Side-chain changes in a minibinder against ribonuclease P protein component 2

The target, ribonuclease P protein component 2 from Euryarchaeota: MKNLPSSLRERKRYVAFEVLSAEKISRSELINEILASASSLLGDVGANLCNLWVLNFDGKRGVLRCAHDRVSMVRAALATINRVQGVRVGIHVLGTSGTVKKITETFMIQVDHTP

The starting binder, 64 residues long: HSPEIKRLAKKFAKAIKENNEELLKEVAAFYNEMVEKMKSPKEAKLFKNRFAQFVREAFAELSQ

Folding the sequences together gives this model.
């Protein structure tokens, strides 16, 4: 049975991450890999409950949003990604925050203006 | 390799449930090393699928 959306919408976490790679990684391919990793590791239902949304990725650093109680699962999904479209990568979590402002100021990352 | 994969997955599931970032990083590093040592993409995919299955099973056990 699903919870009310407004309750879940108010309790979010933001995860800043950095991608280490010798080659450029496209935003769309990175997003696809993050979602695939979450689905593989947690199952489709578990991945959906994370409510993952990548807010920005500048080619090196990015920020994603997830349900407030799913950060550890998101960390796990990121940690087990070692290739994106054949390119060897490492994805490191820089930190987490309850607000976009704190995460962007701390890690100097801009986010898309998502509704 | 199955007994080793299952043991690794149980550690990973425990790290996730306990919010143990250091253990999570340690297990992930070993997992990624094993994936990169596979002889082919198909073997790597099989290993990843088995690992993920064992993680999901361990989650079910830890939720008891």
């Amino acid at each position: 049975m699903k919870n009310l959306p407004s309750s879940l919408r108010e309790r979010k976490r933001y995860v800043a991450f950095e991608v280490l790679s010798a080659e450029k990684i496209s935003r769309s391919e990175l997003i696809n890999e993050i979602l695939a990793s979450a689905s593989s590791l947690l199952g489709d239902v578990g991945a959906n409950l994370c409510n993952l949304w990548v807010l920005n990725f500048d080619g090196k650093r990015g920020v994603l949003r997830c349900a407030h109680d799913r950060v550890s699962m998101v960390r796990a999904a990121l940690a087990t990604i070692n290739r994106v479209q054949g390119v060897r990568v490492g994805i490191h979590v820089l930190g987490t925050s309850g607000t976009v402002k704190k995460i962007t100021e701390t890690f100097m990352i801009q986010v898309d203006h998502t509704p | 390799h199955s007994p080793e994969i299952k043991r690794l997955a149980k550690k990973f599931a425990k790290a996730i449930k306990e919010n143990n970032e250091e253990l999570l990083k340690e297990v992930a590093a070993f997992y990624n090393e094993m994936v990169e040592k596979m002889k082919s993409p198909k073997e790597a995919k099989l290993f990843k699928n088995r690992f993920a299955q064992f993680v999901r099973e361990a989650f079910a056990e830890l939720s008891q």

The site was mostly helical. The target's Leu41, Leu42, Met73, Ala76, Ala79 and Thr80 formed a largely nonpolar surface, accompanied by polar Ser40, Ser72 and Arg75 and the loop residues Asn82, Arg83 and Arg88. The binder met it with three helices, which carried Phe12 and Ile16 (first), Glu21 through Glu36 (second), and Phe51 through Phe59 (third).

Nothing here was measured: the structures were predicted, and every effect rests on a computed score for the interface. Each variant carried one binder mutation and was compared with the baseline, the best design up to that point.

1. Asn19His left the ranking essentially unchanged. Asn19, in a binder loop, only grazed the target's Ser72, whereas histidine rested against it. The closer contact brought no evident benefit, and asparagine stayed.

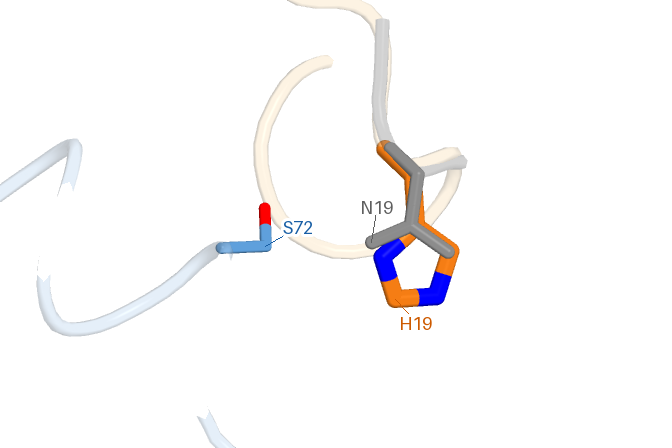
Asn19His beside the target's Ser72, with the old side chain in gray, the new one in orange and target residues in blue. In every panel, a dashed line is a polar contact in that particular model; the text counts only contacts that most of the models share.

2. Ala28Leu was predicted to bind far worse. Both side chains, in the second helix, lay against the target's Ala79. With leucine, however, binder Phe12 lost target Leu41, and binder Ile16 lost Met73 and its backbone hydrogen bond to Ser72. New contacts from the third helix did not compensate. The extra bulk probably shifted how the binder sat.

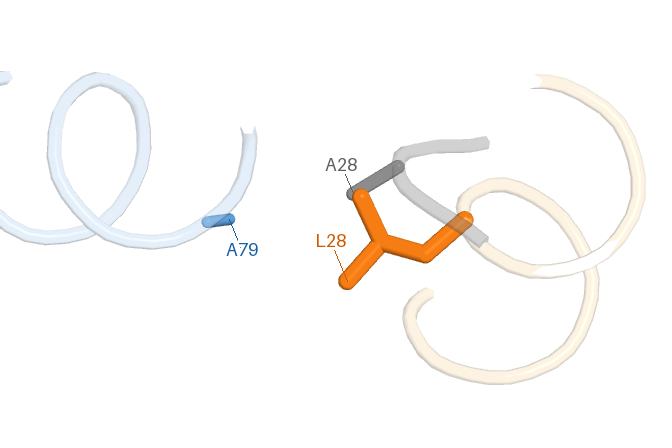
Ala28Leu with the target's Ala79.

3. Ile16Tyr was predicted to be severely damaging. Ile16, in the first helix, had nestled among the target's Ser72, Met73 and Ala76. With tyrosine the complex could not be modelled reliably, so its contacts are unknown. A long aromatic side chain may not fit where the compact isoleucine did.

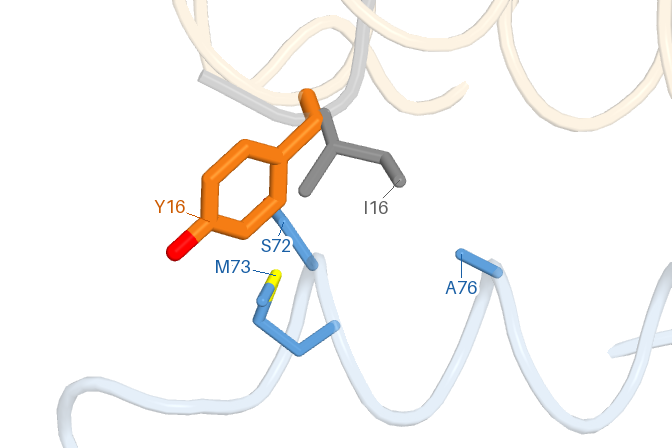
Ile16Tyr with the target's Ser72, Met73 and Ala76.

4. Arg56Tyr ranked much worse. From the third helix, arginine had lain along the target's Leu41 and Leu42 and hydrogen-bonded to the backbone of Ser40. Tyrosine made no consistent contact with the target. Arginine combines a flexible, partly greasy stem with a hydrogen-donating tip, and a rigid ring apparently replaced neither.

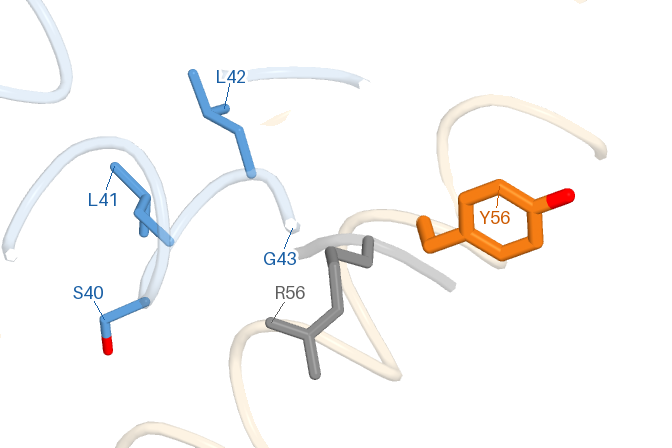
Arg56Tyr with the target's Ser40, Leu41, Leu42 and Gly43.

5. Ala28Ile gave a large predicted loss. Isoleucine reached the target's Thr80 as well as Ala79, but binder Phe12 and Ile16 lost the same contacts as they had with leucine, picking up Ala79 and Arg75 instead. The repeated pattern suggested that bulk here displaced the first helix.

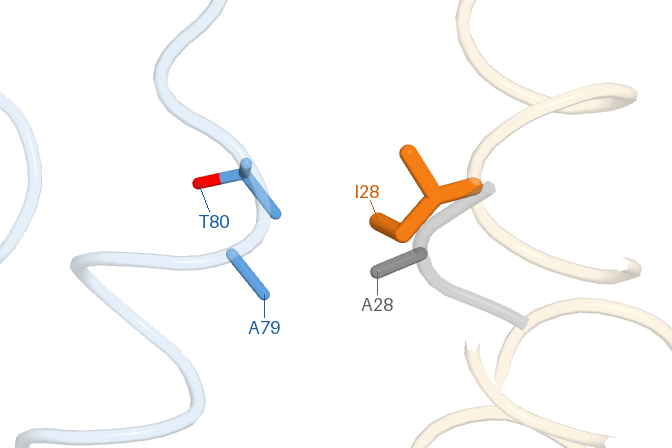
Ala28Ile with the target's Ala79 and Thr80.

6. Lys25Asp was predicted to bind better and became the baseline. Lys25, in the second helix, had no lasting partner on the target. Aspartate formed a salt bridge with the target's Arg75, taking over from binder Glu21. Target Asn82 also traded its hydrogen bond with binder Glu36 for bonds with Asn32 and Lys48. Replacing a positive charge with a negative one near an arginine plausibly explained the gain.

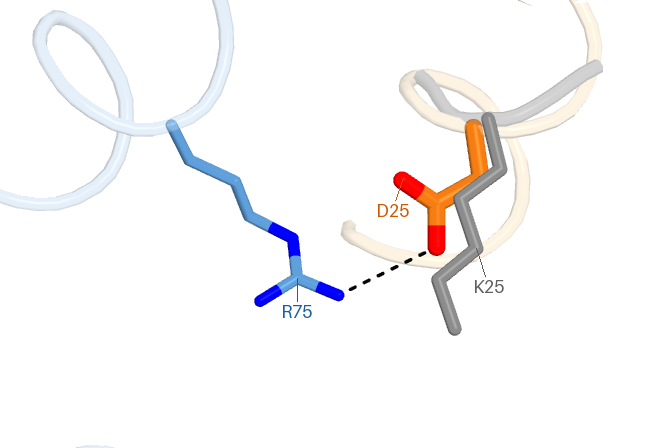
Lys25Asp with the target's Arg75.

7. Ala28Val was far inferior by the score and yielded no trustworthy placement of the binder. Valine is only modestly larger than alanine, and its branched side chain is less suited to a helix. Taken with leucine and isoleucine, it suggested there was little room opposite the target's Ala79.

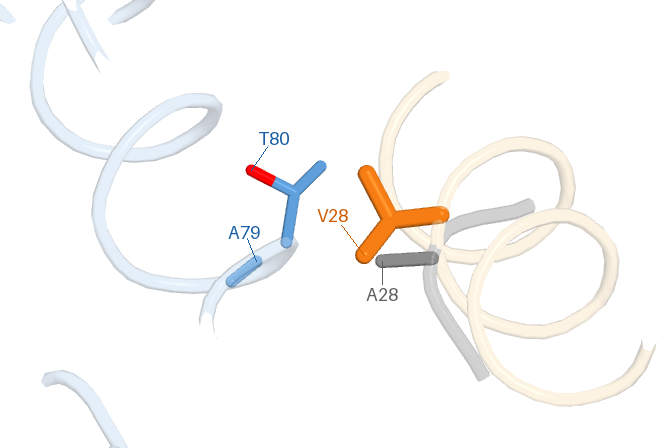
Ala28Val with the target's Ala79 and Thr80.

8. Tyr31Phe was predicted to be tolerated, with no clear gain, and was not kept. Phenylalanine preserved the second helix's ring contact with the target's Thr80, and binder Glu21 regained its salt bridge to Arg75. The tyrosine hydroxyl seemed dispensable.

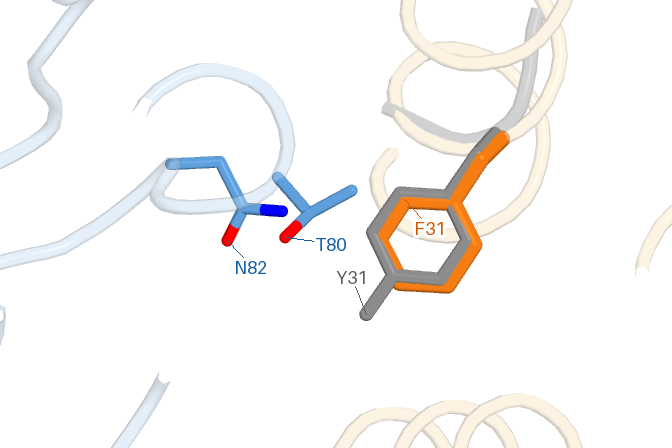
Tyr31Phe with the target's Thr80 and Asn82.

9. Arg56Leu produced a steep predicted loss. Leucine still touched the target's Leu42 but gave up Leu41 and could not hydrogen-bond to the Ser40 backbone. Nearby, binder Ala52 lost Ser40 and Val55 lost Leu41. As with tyrosine, arginine's reach and polar tip were probably what was missing.

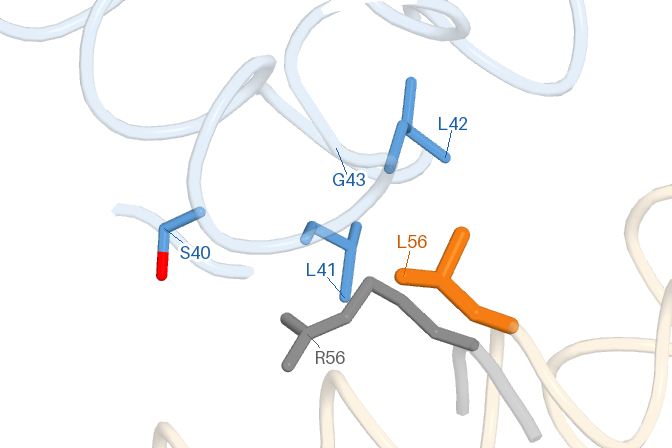
Arg56Leu with the target's Ser40, Leu41, Leu42 and Gly43.

10. Glu21Gly ranked level with the baseline, which stayed as it was. Glutamate, early in the second helix, had leaned on the target's Arg75, and glycine hardly reached it. Binder Phe51 and Ala52 also slipped from Leu41 and Ser40, respectively. With Asp25 supplying the salt bridge, Glu21 may have had little to add.

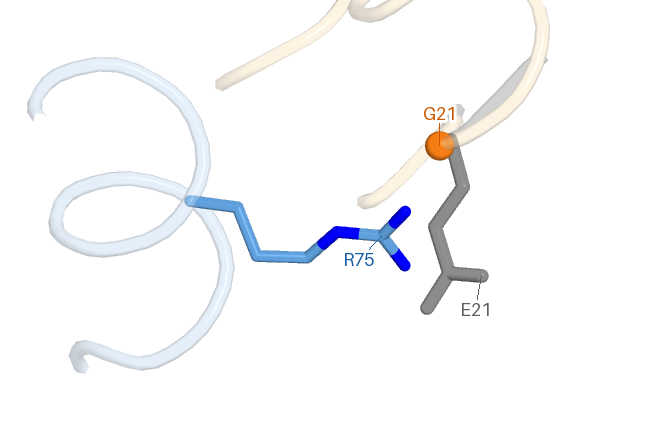
Glu21Gly with the target's Arg75.

11. Glu21Phe also made no real difference to the score. The ring lay against the target's Ser72 as well as Arg75, but covering more of this polar edge earned nothing, and the mutation was dropped.

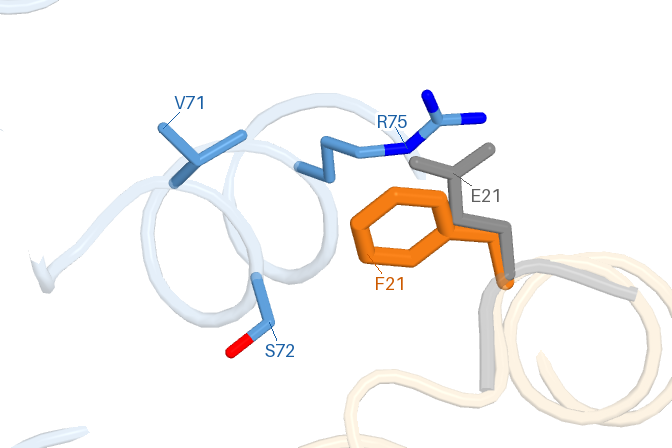
Glu21Phe with the target's Val71, Ser72 and Arg75.

12. Tyr31Asn ranked far worse. Asparagine lost the ring's contact with the target's Thr80 and found no stable replacement. Binder Asn32 moved against Thr80, the hydrogen bonding at target Asn82 rearranged, and binder Phe51 lost Leu41. Since phenylalanine had been tolerated, the large nonpolar ring was probably what mattered.

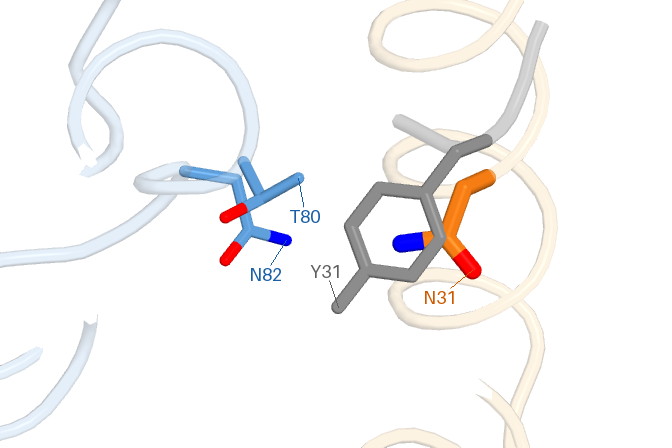
Tyr31Asn with the target's Thr80 and Asn82.

13. Ala52Val was inferior by the score. Alanine, in the third helix, had sat against the target's Ser40 and Leu41, while valine kept only Leu41. Binder Phe51 lost Leu41, Arg56 lost Leu42, and Lys48 switched its hydrogen bond from Asn82 to the Thr80 backbone. The branched side chain may have held this helix away from the target.

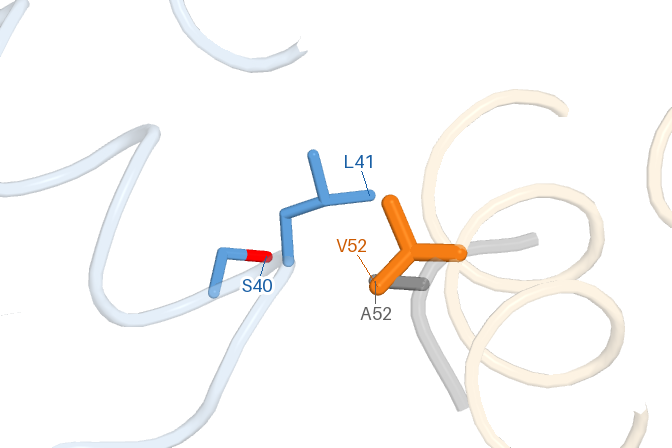
Ala52Val with the target's Ser40 and Leu41.

14. Glu21Asp was predicted to be neutral and was not adopted. The shorter acid stayed against the target's Arg75 and added a salt bridge to it, while binder Ile16 lost its backbone hydrogen bond to Ser72. Tiny, aromatic and acidic residues had all scored alike here, pointing to a permissive position.

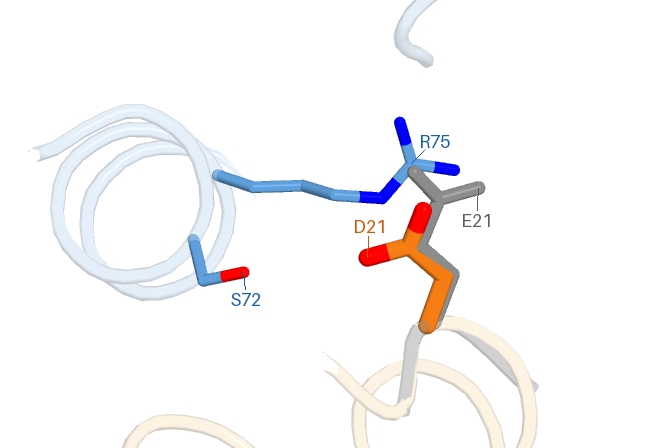
Glu21Asp with the target's Ser72 and Arg75.

15. Lys48Gln scored about the same as the baseline, so lysine remained. From the third helix, lysine had hydrogen-bonded to the target's Asn82, which glutamine only brushed. That bond evidently contributed little, making it an unlikely source of the gain from Lys25Asp.

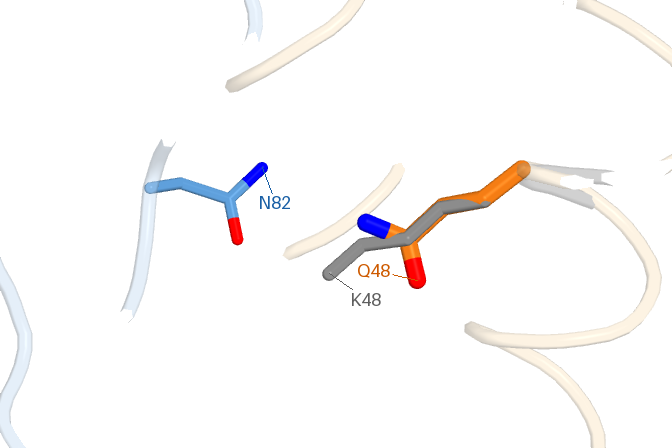
Lys48Gln with the target's Asn82.

16. Ala52Gly was predicted to be advantageous and became the baseline. Glycine made only faint contact with the target's Ser40 and Leu41. Binder Glu21 took the Arg75 salt bridge back from Asp25, Asn32 settled against Thr80 and Asn82, and the earlier hydrogen bonds from Asn32 and Lys48 to Asn82 were lost. These exchanges do not clearly explain the gain. Still, glycine ranked above alanine and alanine above valine, suggesting that less bulk let the third helix sit more comfortably.

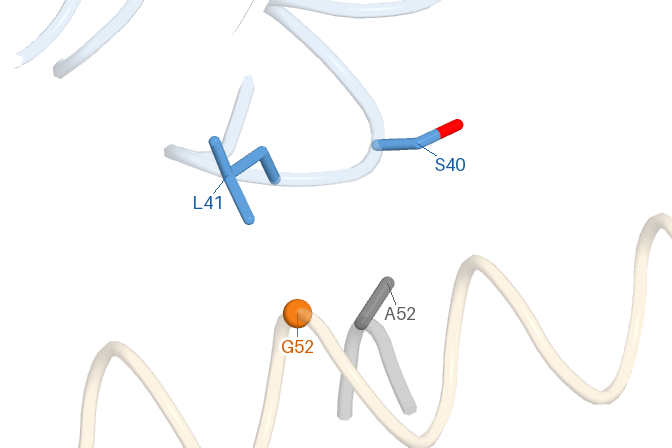
Ala52Gly with the target's Ser40 and Leu41.

The best design carried Lys25Asp and Ala52Gly. It ranked far better than the start, and its interface was predicted with confidence.

Its sequence: HSPEIKRLAKKFAKAIKENNEELLDEVAAFYNEMVEKMKSPKEAKLFKNRFGQFVREAFAELSQ

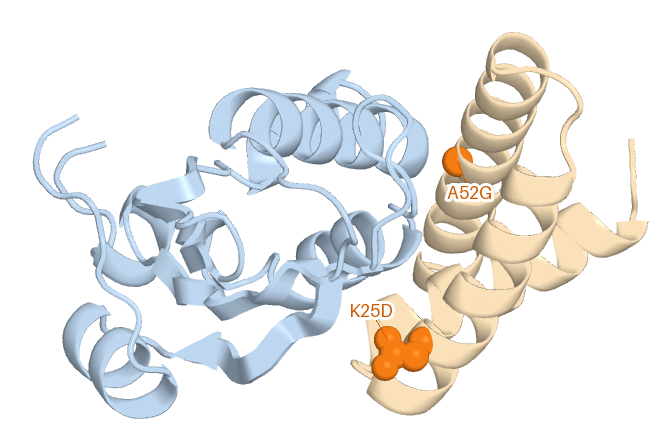
The whole final complex, with the target in pale blue, the binder in pale orange and the side chains that differ from the start as orange spheres.

For this target, the predictions favored a close nonpolar fit with polar support. That meant a compact hydrophobic isoleucine at binder position 16 against target Ser72, Met73 and Ala76, and an aromatic ring at 31 against Thr80. Position 56 favored arginine, which in the final model hydrogen-bonded to the backbone of target Ser40 and Leu41. Binder Phe12, Leu24, Phe51, Val55 and Phe59 completed the nonpolar face, and Asn32 and Glu36 engaged the target's Asn82 and Arg83, though none of these was mutated.

Small residues were favored at the close approaches: alanine at 28 opposite target Ala79, and glycine at 52 beside Ser40 and Leu41. Near target Arg75, aspartate at 25 was preferred to lysine, although the final salt bridge came from Glu21, so overall charge may matter more than a particular pairing. Positions 19, 21 and 48 accepted the changes tried. The predictions argued against added bulk at 28 or 52, tyrosine at 16, a small polar residue at 31, and tyrosine or leucine at 56.